# Substitutions in a minibinder against a HicA family toxin

The target is a type II toxin-antitoxin system HicA family toxin from Microbacteriaceae.

Target sequence: MSGIDHVSQHHRTTLENIGHHPTTHNLEWNDVIGLLEEIAEVREEHDGKFVVKLGDERLVLTKPRHKDVDEQMVLDLRRMLRGAGYLQAKP

Starting binder: SMLSLLRSFKGYLREYNPAFGRFFLRVIREYRRAARRGDYREFLRYLRREGERALREVERRMGREAPQEFAFAKDDFDDVLDMIAIKLQ

Folding the sequences together gives this model.
């Protein structure tokens, strides 16, 4: 779609929380999906899964039952975002 | 479940270095023993002791050549071990 991504202050905060050590337990799905829709291609499938494509990275997410994402999702997001250059990477 | 979580941690950390994968295979085995006994104290001591050994092995293999990636791996590894300990206390 657009070739230029502009990451809002709210989504920069979400990005920081995904990368934070120790892992936060207050990261909300709505914030995660809002960030991903800003920077990636997000497609909701008819089975309720979300296919996320960001550069060469791909991730399939399931919306959690509660508002907060679990630790497994945070780690998966962290890897994708590091691989796409949105979190600090090796120089 | 805890087993599902441990398997996810194994997959995630193995991508940094195979030694983490091997460590987590042993962790899963020890967790199953502790779960059958209903007592996690020995498992938590094992996790801490063997976690330190695994981290030192990974440091030897990647710390000089990829210091920033090792810093990420250490942060994630320590975080994962803390999460396991918190859930079982």
């Amino acid at each position: 779609m657009s070739g230029i991504d502009h990451v809002s202050q709210h989504h920069r905060t979400t990005l920081e929380n995904i990368g934070h050590h120790p892992t936060t337990h207050n990261l909300e799905w709505n914030d995660v999906i809002g960030l991903l829709e800003e920077i990636a291609e997000v497609r909701e499938e008819h089975d309720g899964k979300f296919v996320v494509k960001l550069g060469d990275e791909r991730l399939v997410l399931t919306k959690p039952r509660h508002k907060d994402v679990d630790e497994q999702m945070v780690l998966d997001l962290r890897r994708m975002l590091r691989g796409a250059g949105y979190l600090q990477a090796k120089p | 479940s805890m087993l599902s979580l441990l398997r996810s941690f194994k997959g995630y950390l193995r991508e940094y270095n195979p030694a983490f994968g091997r460590f987590f295979l042993r962790v899963i085995r020890e967790y199953r023993r502790a779960a059958r006994r209903g007592d996690y104290r020995e498992f938590l001591r094992y996790l801490r002791r063997e976690g330190e050994r695994a981290l030192r092995e990974v440091e030897r293999r990647m710390g000089r050549e990829a210091p920033q990636e090792f810093a990420f791996a250490k942060d994630d590894f320590d975080d994962v071990l803390d999460m396991i300990a918190i859930k079982l206390q």

Nothing here was measured: the structures and the effects on binding are all computed predictions.

## Helix 4 and the target's C-terminal tail

The D75E+D82S form of the binder is predicted to grip the target more tightly than the start. Both positions are on helix 4. Binder D75 only grazes target H21, whereas E75, one methylene longer, makes a salt bridge with target R82 and backbone hydrogen bonds involving target H21 and K90. Binder position 82 has no lasting contact as either residue, so the glutamate's reach is the likelier explanation, though this mutant doesn't separate the two. Binder L5 and D79 give up some contacts, but the pair becomes the running best.

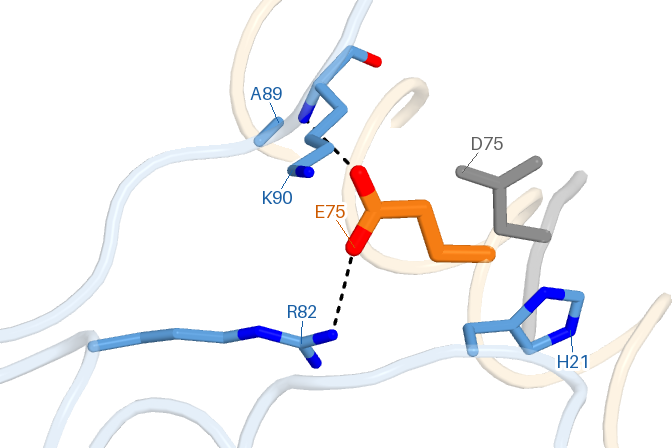
D75E beside target H21, R82, A89 and K90, with the old side chain in gray, the new one in orange and target residues in blue. Each close-up shows one of several predicted models, with close polar atoms joined by dashes; the discussion ignores those that don't recur across predictions.

The predicted effect of E65V+F72Y on binding, judged against the running best, is a reduction. Binder position 65 is in a loop and makes no consistent contact before or after. On helix 4, Y72 lies against target R82, Q88 and A89 just as the phenylalanine does, and binder D79 even gains hydrogen bonds to target H21 and T23. The contacts don't explain the loss, and the pair is dropped.

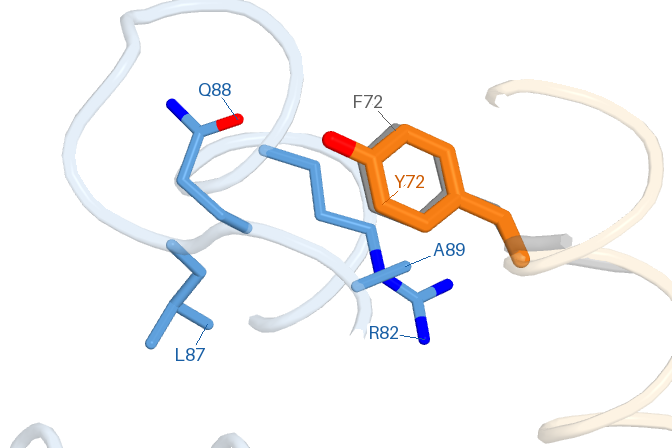
F72Y with target R82, L87, Q88 and A89.

Under D76W, the interface is expected to become much weaker. Binder D76, on helix 4, rests against target L75 and forms salt bridges with target R78 and R82. Tryptophan removes the charge and puts a bulky ring in its place, and either change could be why no reliable binding arrangement emerges. The aspartate stays.

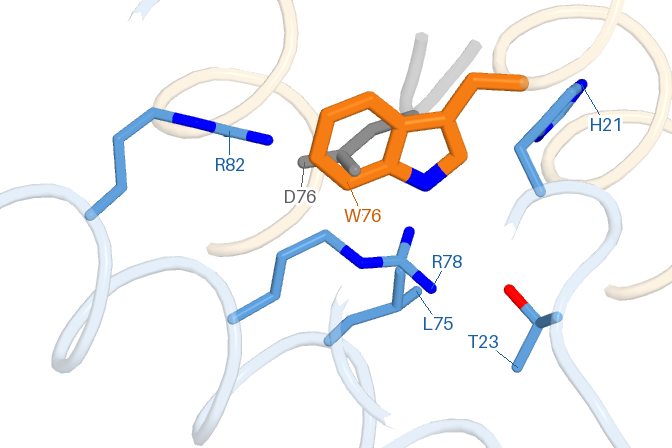
D76W with target H21, T23, L75, R78 and R82.

## Helices 1 and 4 along the target helix

In the presence of Y12E+E15P+F72L, modelled binding appears greatly diminished. On binder helix 1, Y12 lies across target L75 and R79 and hydrogen-bonds to the L75 backbone, while E15 pairs with the charge of R79. Glutamate lacks the tyrosine's ring, and proline removes the salt bridge and tends to disrupt helices. Leucine at binder position 72 also offers less surface to target R82, Q88 and A89. The mutant has no trustworthy placement and is discarded, with no way to blame one substitution.

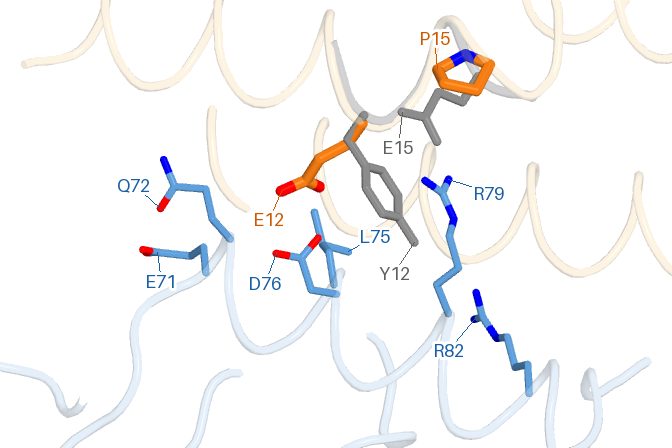
Y12E and E15P, overlaid on the earlier design's pose, near target L75, D76, R79 and R82.

What D79N does, basically, is sharply reduce predicted binding. In the running best, D79 on binder helix 4 touches target H21 and forms a salt bridge with target R78. Asparagine is nearly the same size but neutral, and the complex becomes uncertain. Presumably a side chain this small depends on its charge to contribute here, so D79 is retained.

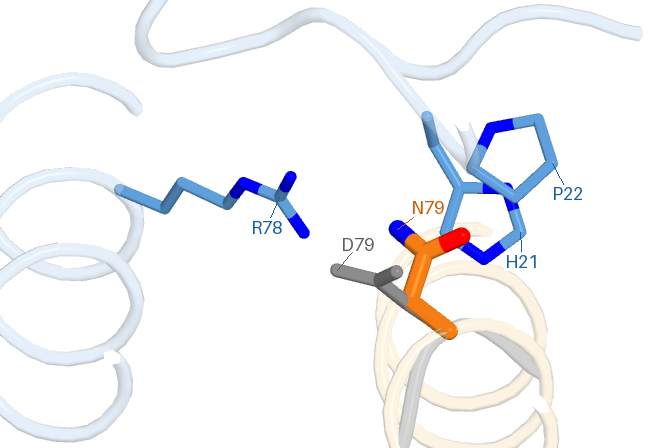
D79N, overlaid on the earlier design's pose, with target H21, P22 and R78.

As for Y12D+M83R, this binder is computed to hold the target far more loosely. Aspartate strips away the ring that binder Y12 lays over target L75 and R79. On helix 4, M83 leans on target E71, so arginine might look like a sensible charge partner. No dependable structure is available to show such a pairing, and the arginine's own effect can't be read from this mutant. Neither substitution is kept.

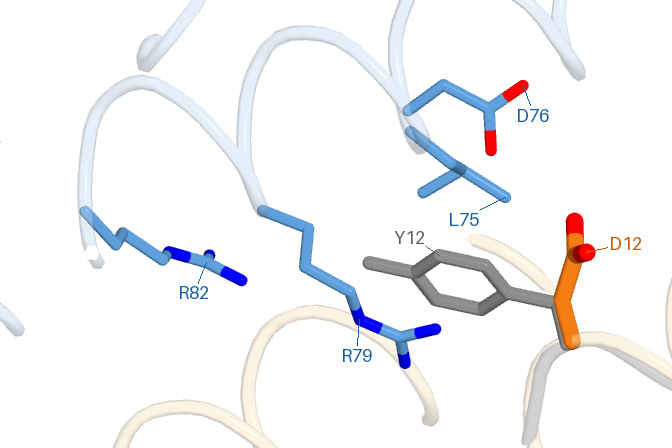
Y12D, superimposed on the earlier design's pose, with target L75, D76, R79 and R82.

The L5F+F9Q+Y12R form is predicted to grip much less tightly. All three sit on binder helix 1, where L5 has no stable contact at this stage but F9 and Y12 both cover target L75. Glutamine and arginine are poorer partners for a leucine, and R12 could also repel target R79. These are inferences, since the mutant finds no convincing fit, and the running best is unchanged.

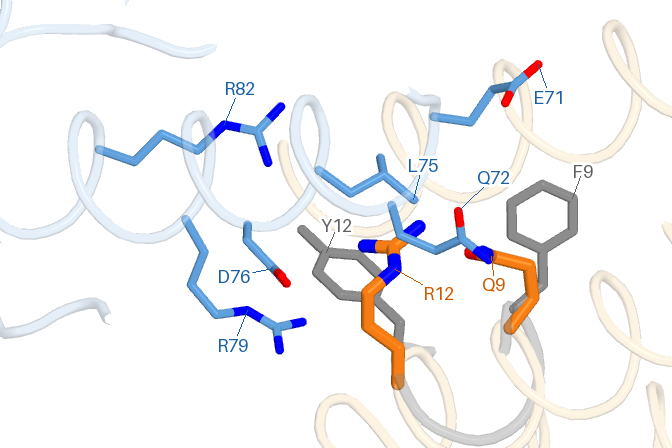
Y12R and F9Q, superimposed on the earlier design's pose, near target E71, Q72, L75 and R79.

## Helix 2, away from the contact surface

The computed effect of L25D, set against the running best, is an improvement. Neither leucine nor aspartate at this helix 2 position keeps any contact with the target, so the interface offers no direct explanation. Extra negative charge might suit an arginine-rich site from a distance, but that is a guess. L25D is carried forward.

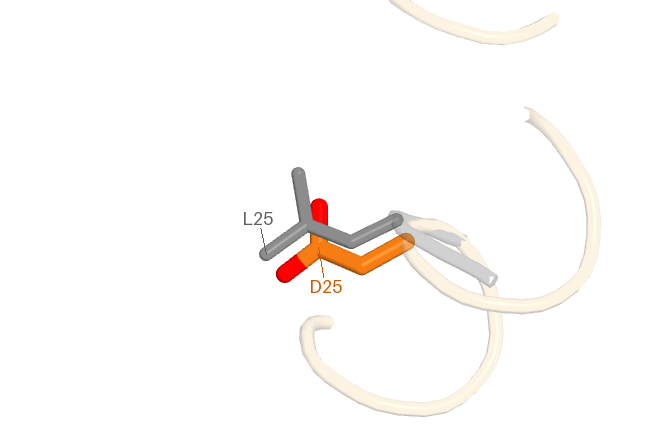
L25D on the binder, with no target residue near enough to draw.

## Helix 4 around target L75 and R78

Under S8N+F72Y+D79Y, the interface is predicted to become stronger. On helix 1, N8 only brushes target Q72, as serine does, and on helix 4, Y72 keeps the phenylalanine's partners. The conspicuous change is at binder position 79, which trades contact with target P22 and the R78 salt bridge for a ring lying against target E71, V74, L75 and R78.

Binder E75 also gains contact with target A89, and binder V80 with target L75, while Y12 loses a backbone hydrogen bond with target R79. Broad packing plausibly outweighs the lost charge pair, although this mutant alone can't assign credit. All three substitutions enter the running best.

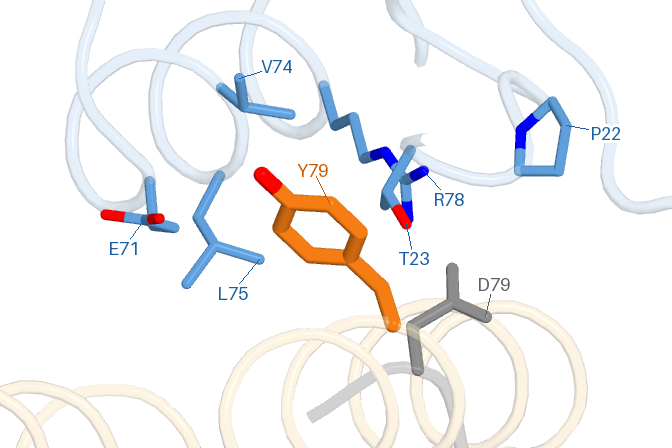
D79Y with target P22, T23, E71, V74, L75 and R78.

With E75D present, predicted binding appears much diminished. Binder E75 reaches target R82, A89 and the K90 backbone, and shortening it leaves no well-defined complex in this background. The charge is the same, so length seems to be what matters, which supports the reading of the first mutant. E75 stays.

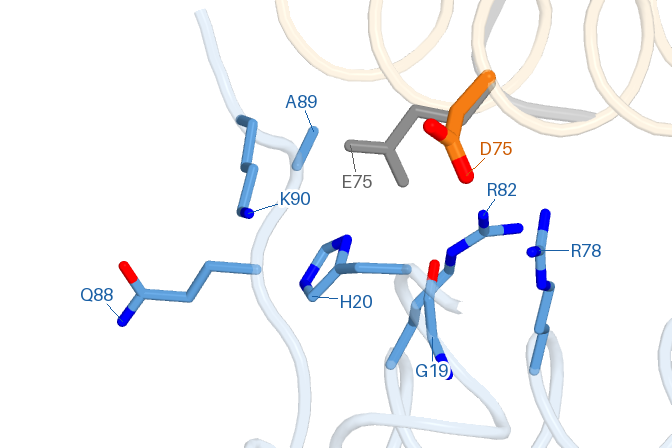
E75D, overlaid on the earlier design's pose, near target R78, R82, A89 and K90.

What Y79Q does is cut modelled binding severely. Glutamine hydrogen-bonds to target T23 and touches T23 and E71, but gives up the tyrosine's hold on target V74, L75 and R78. The binder shifts as well: F9 leaves target E71 and L75, Y12 loses its hydrogen bond to the L75 backbone, and binder R14 comes near the like charge of target R79. New contacts from binder L5 to target Q72 and from Y12 to target R82 evidently don't compensate, and the mutant is dropped.

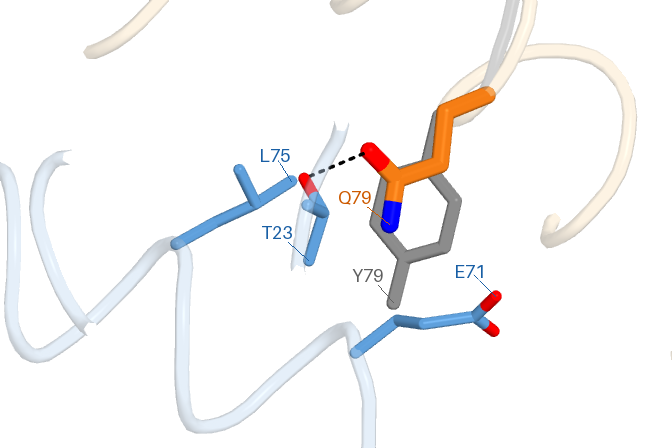
Y79Q, with the old binder overlaid on the new pose, beside target T23, E71 and L75.

As for the reversion Y79D, it is expected to bind far more loosely. Aspartate recovers target P22 and the R78 salt bridge, and binder Y12 regains its backbone hydrogen bond with target R79. However, the ring's packing goes, binder V80 loses target L75, and binder E75 loses target A89 and K90. This isolates the tyrosine as a major contributor, apparently one that also helps seat its neighbours. Y79 is kept.

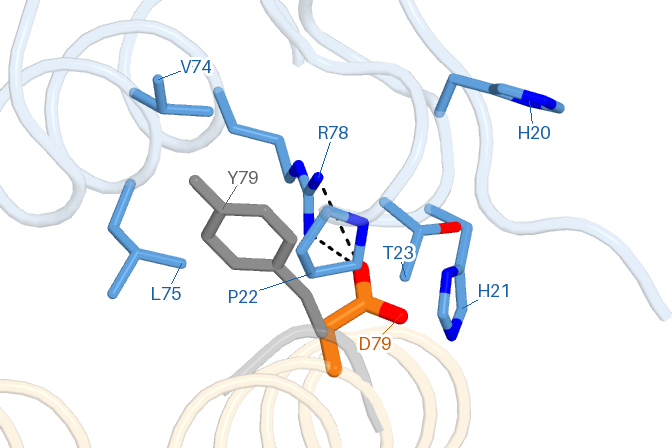
Y79D near target H21, P22, V74, L75 and R78.

The Y72F+D76R+Y79F form is computed to grip far less tightly, with no credible docked arrangement. The phenylalanines each remove only a hydroxyl from a helix 4 ring that lies against the target. D76R instead puts a positive charge where the binder had salt bridges to target R78 and R82. Repulsion is the natural suspect, but the three effects aren't separated, and none of the substitutions is kept.

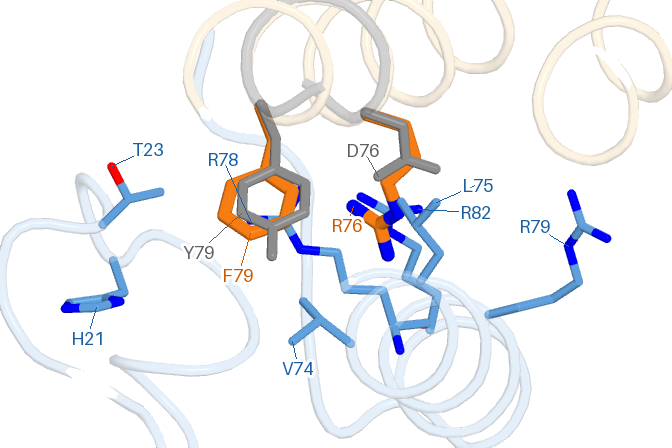
Y79F and D76R, overlaid on the earlier design's pose, near target V74, L75, R78 and R82.

## Helix 3 and the helix 1 edge

The predicted effect of R61D, compared with the running best, is about neutral. This helix 3 position has no persistent target contact with either charge, which fits the result and suggests that adding acid just anywhere isn't enough. The binder keeps R61.

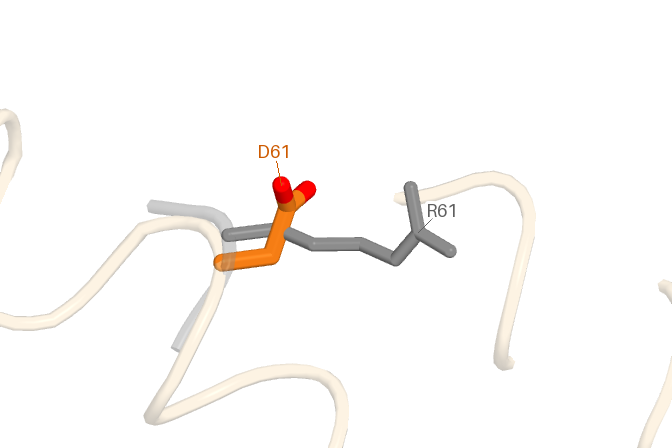
R61D on the binder, with no target residue close enough to show.

Under N8T, the modelled interface becomes stronger. On binder helix 1, asparagine only skims target Q72, whereas threonine settles against it. Its branched side chain carries a methyl group close to the backbone, which may fill that small gap better. T8 joins the running best.

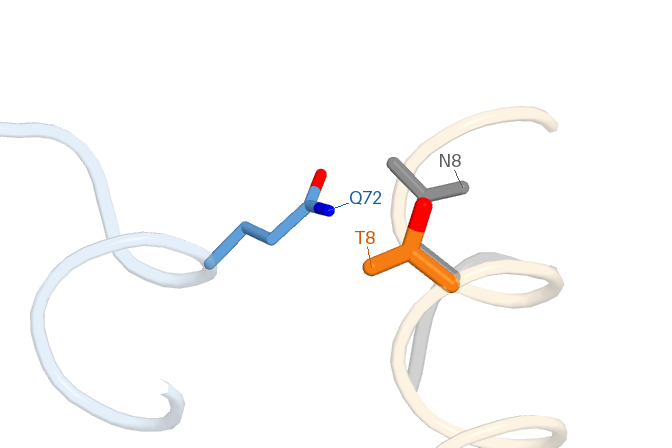
N8T beside target Q72.

## The middle of helix 4

In the presence of Y79T, computed binding appears greatly diminished, and the binder's placement becomes unreliable. Threonine is probably too short to span target E71, V74, L75 and R78 as the ring does, and it has no charge to offer R78 instead. The tyrosine remains.

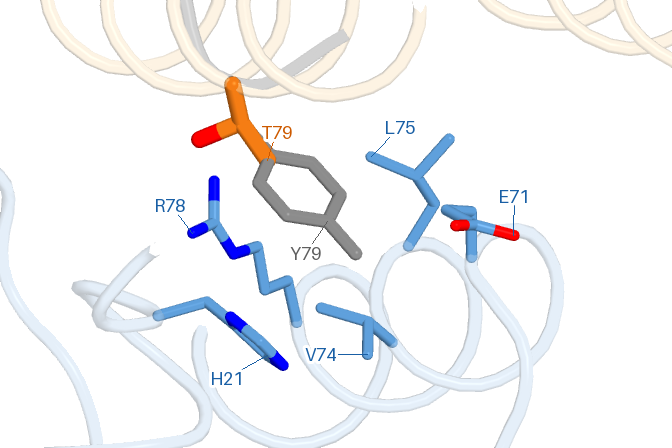
Y79T, superimposed on the earlier design's pose, with target H21, E71, V74, L75 and R78.

What D76Q does, in short, is reduce predicted binding drastically. Glutamine can hydrogen-bond, but it cannot replace binder D76's salt bridges to target R78 and R82, and no clear complex results. Since it is a much milder change than tryptophan or arginine, loss of the negative charge is the simplest explanation for all three. D76 is retained.

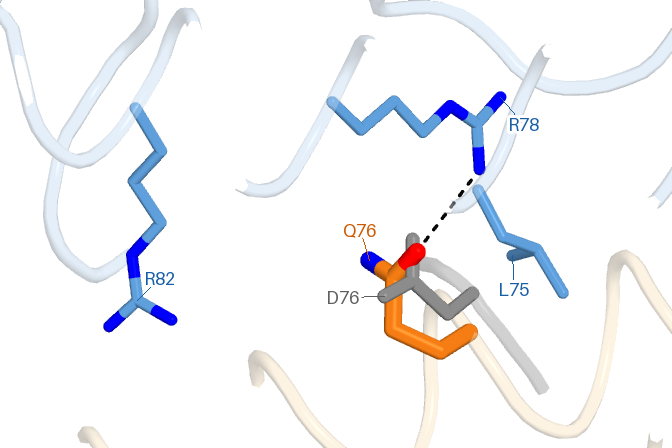
D76Q with target L75, R78 and R82.

## What the target wants from a binder

The best design overall carries S8T+L25D+F72Y+D75E+D79Y+D82S. It is predicted to bind far better than the start, and its interface is modelled with confidence.

Final binder: SMLSLLRTFKGYLREYNPAFGRFFDRVIREYRRAARRGDYREFLRYLRREGERALREVERRMGREAPQEFAYAKEDFDYVLSMIAIKLQ

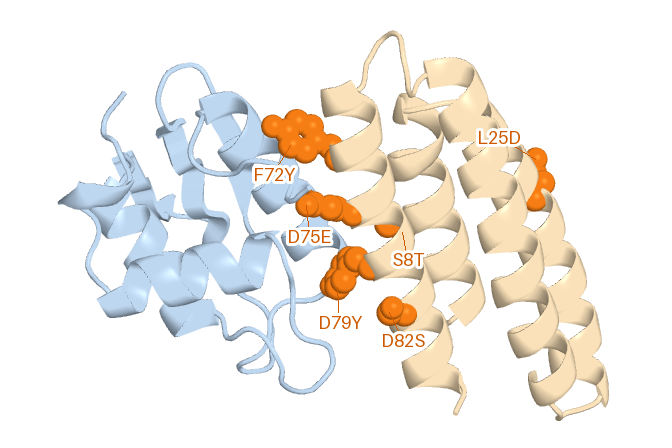
The whole final complex, with the target in pale blue, the binder in pale orange and side chains that differ from the start as orange spheres.

The predictions favor acids on binder helix 4 facing target R78 and R82: aspartate at 76, and at 75 a glutamate long enough to reach the target's tail. They also favor aromatic cover around target L75, supplied by binder Y79, F9 and Y12. The case for Y79 is direct, while F9 and Y12 were only changed alongside other residues.

At the edge, threonine is preferred to asparagine at binder position 8, against target Q72. Binder Y72 lies along the target's tail, though nothing shows it is better than phenylalanine. The final model also has salt bridges from binder E15 to target R79 and from binder K87 to target E71. Away from the interface, binder D25 helps for reasons the contacts don't reveal.

The changes to avoid, by these predictions, are neutralizing or reversing the charge at binder position 76, shortening E75, and replacing Y79 with a smaller polar or acidic side chain. Swapping the helix 1 aromatics for polar or charged residues probably belongs with them.